Biochemist: The target is the divalent-cation tolerance protein CutA from Halomarina: MTHIAVEIGTPDEREAEDISMALVEERLVAGTRLTSGPSHYHWEGAVYDEEYCSITAFTLEEHFEALCEVVRDLHSDDLPGITYTDIDGTDEFLQWITDETR

The starting nanobody, numbered sequentially along its chain, is: QVQLVESGGGLVQPGGSLRLSCAASGFTDSTRAMGWFRQDPGKEREFVAALYVIIGKPAYADSVKGRFTISRDNAKNTLYLQMNNPKPEDTAVYYCARGESIYKIKSAEGYDYWGQGTQVTVSS

A model of the two together, with the target as the first chain:
């Protein structure tokens, strides 16, 4: 089993909070951390400068597809940013991710 | 066991309003999704509206956005569909549904308990 950290970008804090709680209650993730700040990105030929939110969520790779379907259902953007990275960590923390998902 | 009983169906004029109710019994803390679907004879059930139970957020099919409102009275364990400005194409049997997951909340396969249905007819 592969432990992963998932990053989900959202346009505002309310949407981030909704998605975060939905994922935790579904046990698709063990826990989340929400941050917000300035963001710069390319879209349709322009560079935007906007406040943006990020959800960091800890889960197993096997839950990623279901996580994506839930996020797409709740997300307001046509192309939500959903990425993940394989992670290592302390044995107890990795075990917590395993124990608290699905 | 969860039981779902719809009521409030009937004949309504275009531009009027109708409120459907779905009384849930045998409810457990495991409910994560509640929804309304509708079906014409010979067709598959069509998504109308759903409620993300834990976060309290609604979702709607494009065809009903701005006209229909889903809500829940937690004290009465009752789900509602307020149908404002109904159109002849809204004529169908309406079903209440309940799921233990929000996965596939806009699809009938995401739900594991269904009511008997209530007929809504919008006259022309």
């Amino acid at each position: 089993m592969t432990h992963i950290a998932v990053e989900i970008g959202t346009p505002d804090e309310r949407e981030a909070e909704d998605i975060s709680m939905a994922l935790v209650e579904e046990r698709l993730v063990a826990g989340t951390r929400l941050t917000s700040g300035p963001s710069h990105y390319h879209w349709e030929g322009a560079v935007y400068d906007e406040e943006y939110c990020s959800i960091t969520a800890f889960t197993l790779e096997e839950h990623f597809e279901a996580l994506c379907e839930v996020v797409r259902d709740l997300h307001s953007d046509d192309l939500p940013g959903i990425t993940y990275t394989d992670i290592d960590g302390t044995d107890e923390f990795l075990q917590w991710i395993t124990d608290e998902t699905r | 066991q969860v039981q779902l009983v719809e009521s409030g169906g009937g004949l309504v004029q275009p531009g009027g309003s109708l409120r459907l109710s779905c009384a849930a019994s045998g409810f457990t803390d495991s409910t994560r999704a509640m929804g309304w679907f509708r079906q014409d004879p010979g067709k598959e059930r069509e998504f109308v509206a759903a409620l993300y139970v834990i976060i309290g957020k609604p979702a709607y099919a494009d065809s009903v956005k701005g006209r229909f409102t889903i809500s829940r009275d937690n004290a009465k364990n009752t789900l509602y569909l307020q149908m404002n400005n109904p159109k002849p194409e809204d004529t169908a049997v309406y079903y209440c549904a309940r799921g233990e997951s929000i996965y596939k909340i806009k699809s009938a396969e995401g739900y594991d308990y269904w009511g008997q249905g209530t007929q809504v007819t919008v006259s022309s």

Structural biologist: Every structure and every change in binding here comes from computation, not measurement.

Biochemist: The first trial is K57R, in the nanobody's CDR2. What does Lys57 touch, and what happens?

Structural biologist: It packs against the target's Asp18 and forms a salt bridge with it. With arginine, the modelled interface is essentially unchanged. Arg57 instead packs on the target's Leu74 and hydrogen-bonds to its backbone, apparently an even trade. The starting design remains the reference, the best so far.

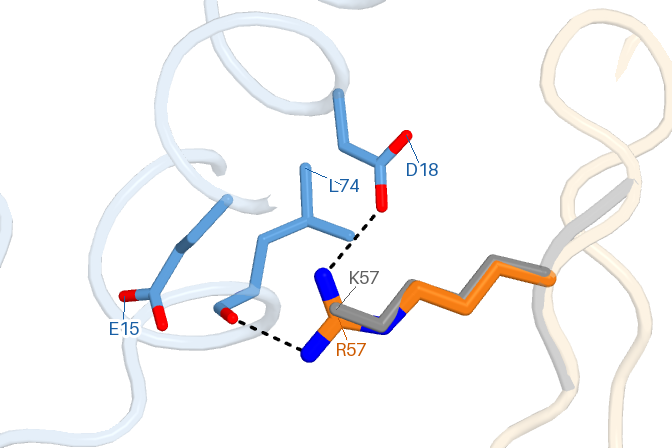
K57R is shown with the old side chain gray, the new one orange, and target residues Glu15, Asp18 and Leu74 blue. Only one of the repeated predictions is pictured each time, with dashes for its possible hydrogen bonds; the text counts only contacts that most of the models share.

Biochemist: What about Y52F/S107R?

Structural biologist: Tyr52, in CDR2, rests on the target's Leu74, while Ser107, in CDR3, has no steady contact. The modelled interface improves, and this becomes the reference. Phe52 packs on both Asp73 and Leu74, and Arg107 forms a salt bridge with the target's Glu69, while the binder's Lys104 loses its own bridge there. Broader packing or a better-placed charge could be responsible, but the mutations come together, so neither can take the credit.

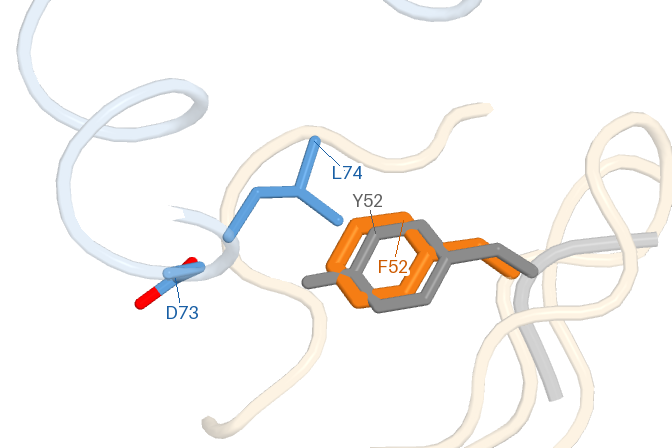
Y52F is shown with target residues Asp73 and Leu74.

Biochemist: And I105V, in CDR3?

Structural biologist: Ile105 lies against Asp73 on a target helix. The mutant is inferior by the score, so isoleucine stays. Valine still packs on Asp73, but with one carbon fewer it probably fills the space less completely.

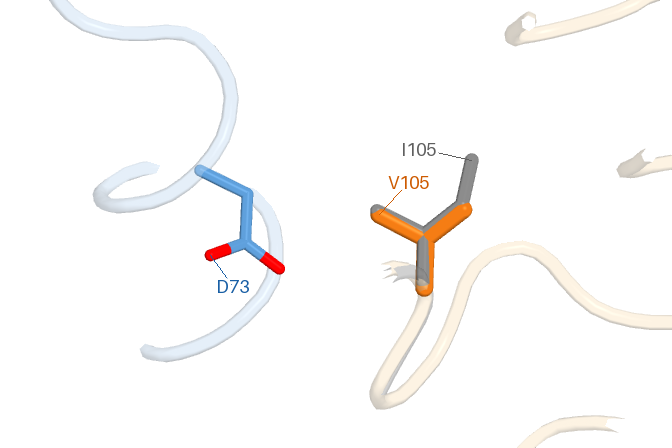
I105V is shown with the target's Asp73.

Biochemist: What does R107W do?

Structural biologist: It replaces the arginine paired with the target's Glu69. The modelled interface deteriorates sharply, and the reference stands. The complex has no reliable predicted arrangement, so I can't describe new contacts. Presumably a bulky, neutral ring is a poor substitute for a flexible cation beside that carboxylate.

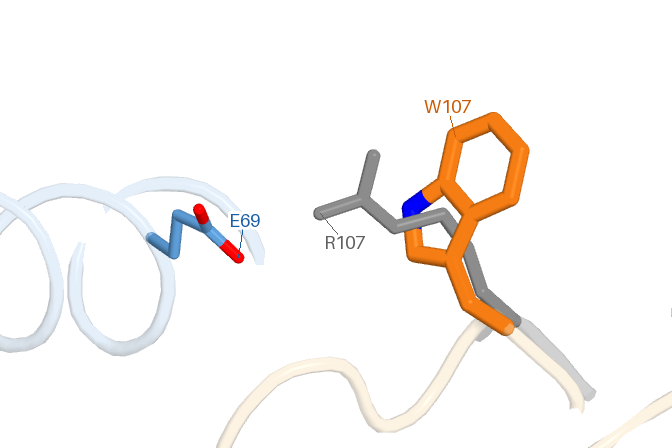
R107W is shown with the target's Glu69.

Biochemist: Next door, how does K106H fare?

Structural biologist: Lys106 packs against the target's Asp73. Histidine is far inferior by the score and is dropped. It keeps that packing and even adds a hydrogen bond to Asp73, so the contacts don't explain the result. Perhaps this acidic surface prefers lysine's positive charge to a mostly neutral ring.

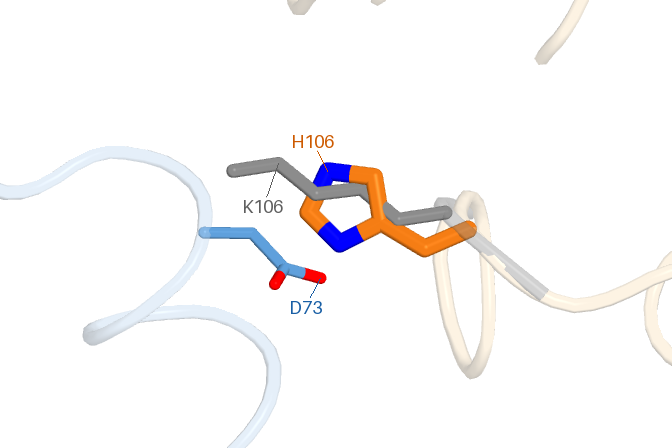
K106H is shown with the target's Asp73.

Biochemist: Then K104G removes a side chain from CDR3.

Structural biologist: In the reference, Lys104 only grazes the target's Glu69. The modelled interface improves, and Gly104 is carried forward. Glycine hardly reaches Glu69 either, so the contacts offer no explanation. Possibly the lysine is an awkward neighbor now that Arg107 supplies the salt bridge.

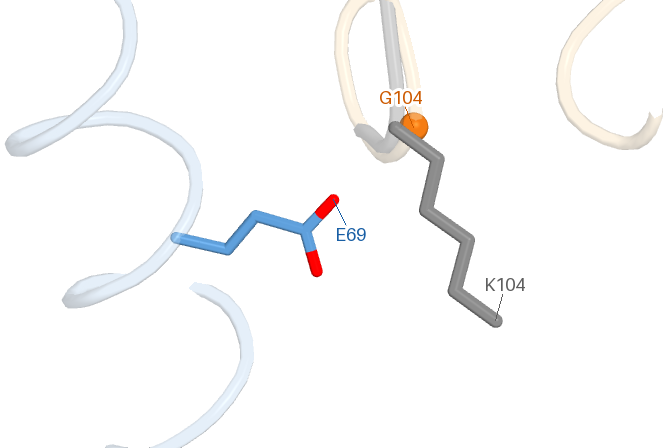
K104G is shown with the target's Glu69.

Biochemist: What happens with Y103I?

Structural biologist: Tyr103, also in CDR3, lies on the target's Ala66 and Glu69. The mutant is superior by the score and becomes the reference. Ile103 keeps Ala66, gives up Glu69, and picks up Glu26 and Leu28. A compact, branched hydrocarbon likely suits the nonpolar patch formed by Leu28 and Ala66 better than a long aromatic side chain does.

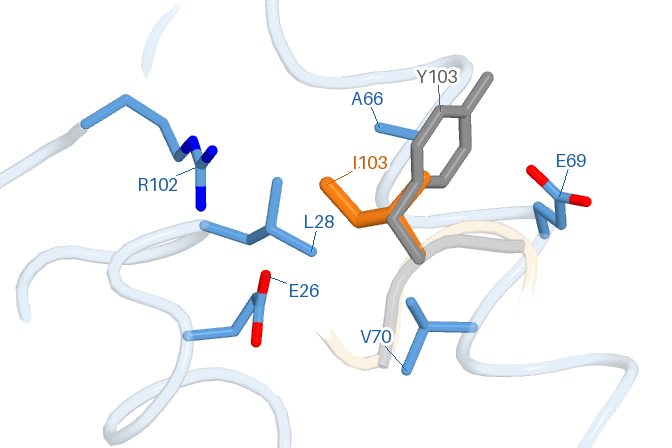
Y103I is shown with target residues Glu26, Leu28, Ala66, Glu69, Val70 and Arg102.

Biochemist: Back at position 104, what about G104H?

Structural biologist: Gly104 makes only glancing contact with the target's Glu69. The modelled interface holds about level, and glycine stays. His104 packs on Glu69 and hydrogen-bonds to it, so there is room for a side chain. An exposed hydrogen bond may simply gain little over those the same groups make with water.

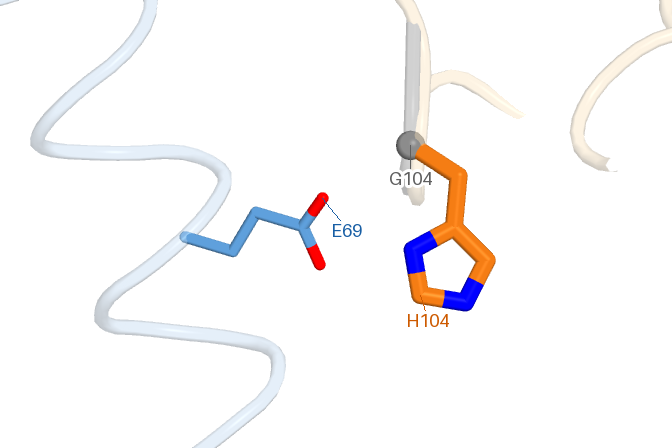
G104H is shown with the target's Glu69.

Biochemist: I105L swaps one isomer for another.

Structural biologist: It replaces the isoleucine packed on the target's Asp73. The modelled interface deteriorates greatly, leaving the reference as it is. Leu105 scarcely meets Asp73. The binder's Arg32 gains a hydrogen bond to the backbone of the target's Glu25, but Phe52 loses its packing on Asp73, Ile55 on Leu74, and Ile103 on Glu26. Moving the branch one carbon outward seems to unsettle the fit well beyond this position.

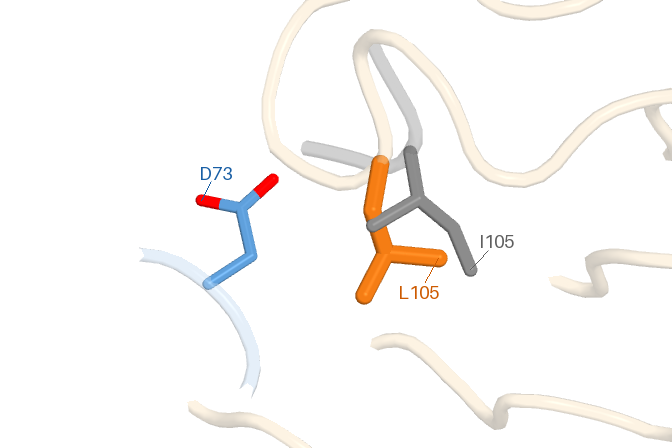
I105L is shown with the target's Asp73.

Biochemist: In CDR1, what comes of R32W?

Structural biologist: Arg32 just brushes the target's Glu25 and Glu26. By the score the mutant is inferior, and it is set aside. Trp32 packs on both glutamates, but the binder's Ile103 comes away from Glu26. The ring may disturb CDR3, and it also removes a positive charge near acidic residues.

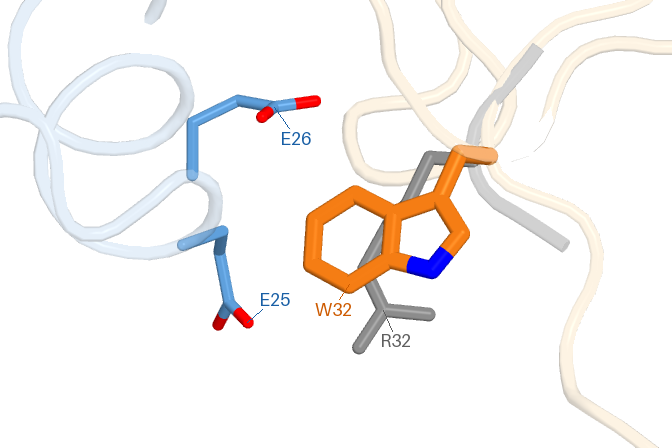
R32W is shown with target residues Glu25 and Glu26.

Biochemist: And the pair S101R/I102V, in CDR3?

Structural biologist: Ser101 hydrogen-bonds to the target's Glu26. Ile102 packs on Ala22, Glu26 and Val70, and its backbone also hydrogen-bonds to Glu26. The modelled interface deteriorates severely, so neither mutation is kept. Arg101 packs on Glu26 and forms a salt bridge with it, while Val102 keeps isoleucine's contacts except for Ala22. Crowding by arginine or lost nonpolar packing could be to blame; this trial can't separate them.

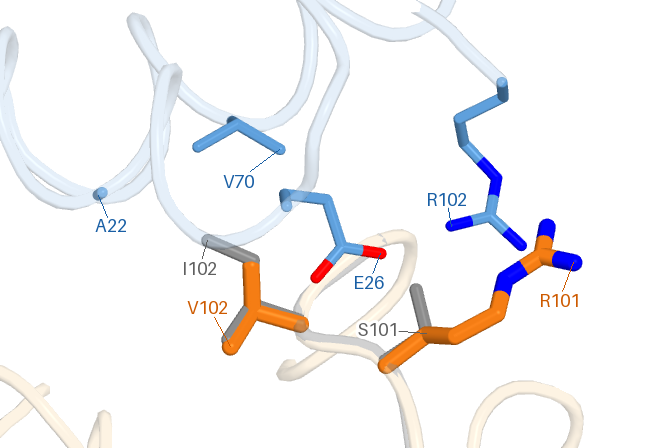
S101R/I102V is shown with target residues Ala22, Glu26, Val70 and Arg102.

Biochemist: What does a polar side chain do, as in I105Q?

Structural biologist: Again the starting point is isoleucine against the target's Asp73. Glutamine is far inferior by the score, and the reference stands. Although its amide could in principle hydrogen-bond to aspartate, Gln105 hardly touches Asp73. This suggests that shape matters more here than a potential polar partner.

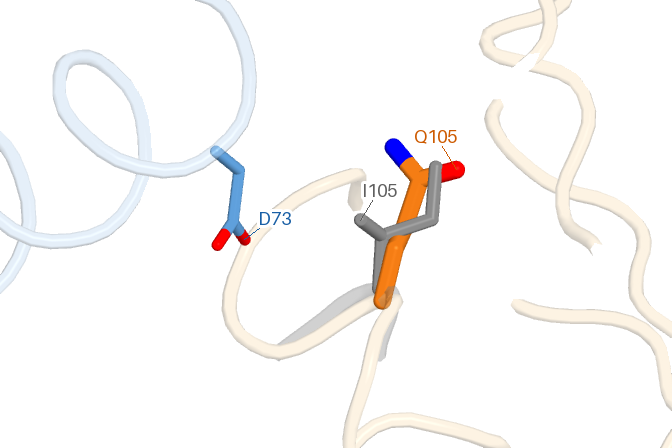
I105Q is shown with the target's Asp73.

Biochemist: I55W/G104Y brings in aromatic rings. What do they replace?

Structural biologist: Ile55, in CDR2, covers the target's Asp18, Met21, Ala22 and Leu74, while Gly104 skims Glu69. The modelled interface deteriorates markedly, and both mutations are dropped. Trp55 has the same partners as isoleucine and Tyr104 packs on Glu69, yet the binder's Ile54 loses its packing on Glu25, and Ile103 on Glu26. The extra bulk may push neighbors off the target, though I can't say which ring is responsible.

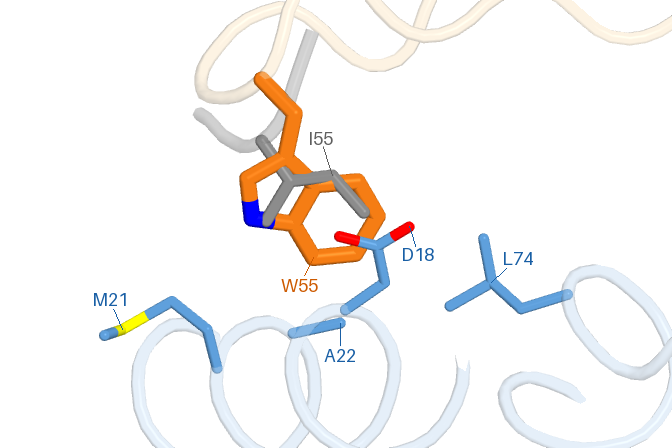
I55W is shown with target residues Asp18, Met21, Ala22 and Leu74.

Biochemist: How about I105S?

Structural biologist: Serine takes the place of the isoleucine resting on the target's Asp73. The result is far inferior by the score, so Ile105 stays, and the prediction settles on no trustworthy binding geometry. Of the replacements, valine costs least, and it shares isoleucine's branch at the beta carbon. I infer that a branched, nonpolar side chain of this particular shape helps hold CDR3 in place.

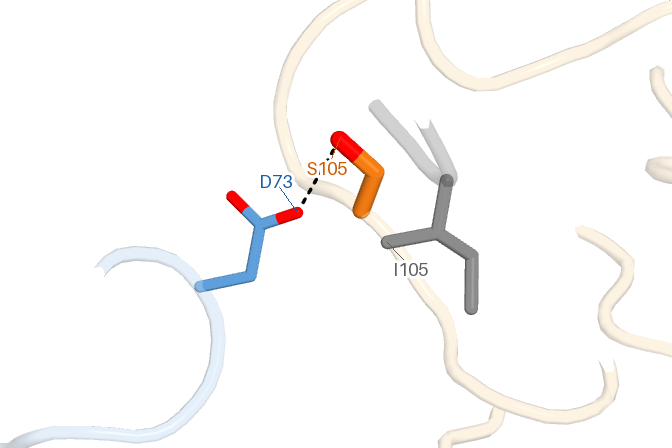
I105S is shown with the target's Asp73.

Biochemist: What does I54Q do in CDR2?

Structural biologist: Ile54 leans on the target's Glu25. The mutant is about equal by the score, and the reference is unchanged. Gln54 keeps the packing and adds a hydrogen bond to Glu25, while the binder's Arg32 gains one to that residue's backbone. The position probably tolerates either chemistry, with the new bonds merely offsetting the loss of water contacts.

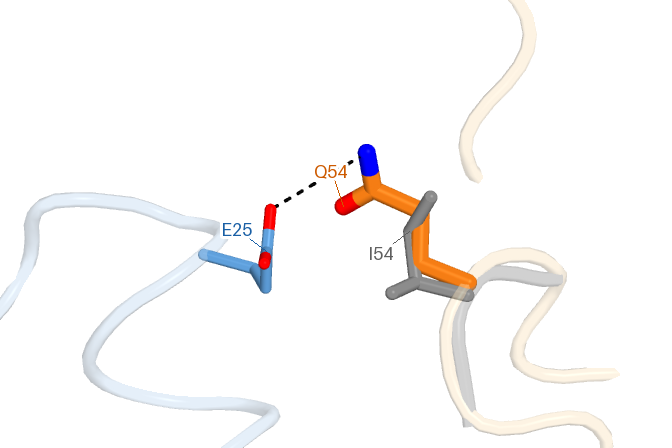
I54Q is shown with the target's Glu25.

Biochemist: And S101A?

Structural biologist: It removes the hydroxyl of a serine that hydrogen-bonds to the target's Glu26. The modelled interface deteriorates, so serine stays. Ala101 barely reaches Glu26, and the binder's Ile103 loses its packing there too. That small hydrogen-bond donor likely helps seat this stretch of CDR3.

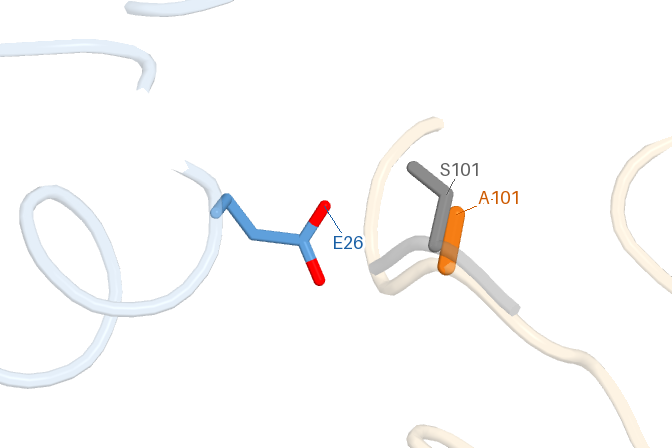
S101A is shown with the target's Glu26.

Biochemist: Which design is best overall?

Structural biologist: The one carrying Y52F/Y103I/K104G/S107R. It is far superior to the start by the score, and its interface is predicted with confidence. Its sequence is: QVQLVESGGGLVQPGGSLRLSCAASGFTDSTRAMGWFRQDPGKEREFVAALFVIIGKPAYADSVKGRFTISRDNAKNTLYLQMNNPKPEDTAVYYCARGESIIGIKRAEGYDYWGQGTQVTVSS

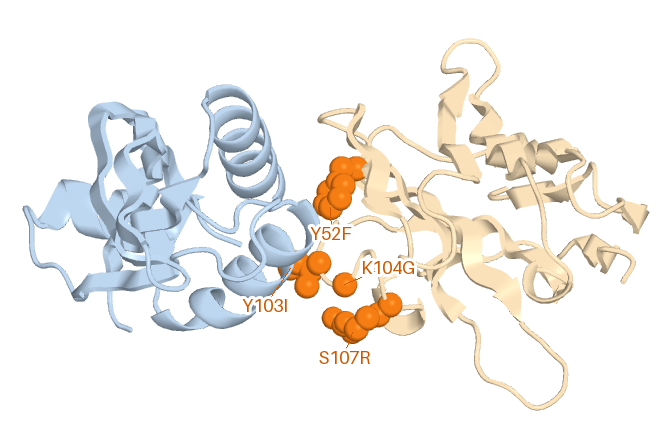
The whole final complex is shown with the target pale blue, the binder pale orange, and side chains that differ from the start as orange spheres.

Biochemist: So what does this target want from a binder?

Structural biologist: The predictions favor closely fitted nonpolar side chains on a largely helical, acidic surface, supported by well-placed polar groups. In the binder's CDR3, Ile102 covers the target's Ala22 and Val70, Ile103 reaches Leu28 and Ala66, and Ile105 sits on Asp73, where every substitute tried does worse. Ser101 and the Ile102 backbone hydrogen-bond to Glu26. Positive side chains are favored at 106, beside Asp73, and at 107, paired with Glu69. In CDR2, Phe52 and Ile55 pack around the target's Leu74, with Ile55 extending to Met21 and Ala22.

There is some latitude: binder position 54 accepts isoleucine or glutamine, 57 lysine or arginine, and 104 glycine or histidine, with glycine favored over lysine. The predictions argue against reshaping Ile105, removing the Ser101 hydroxyl, or trading the positive residues at 32, 106 and 107 for the rings tried there. An added hydrogen bond or salt bridge is no guarantee of stronger predicted binding, so each mutation should also be judged by what its neighbors lose.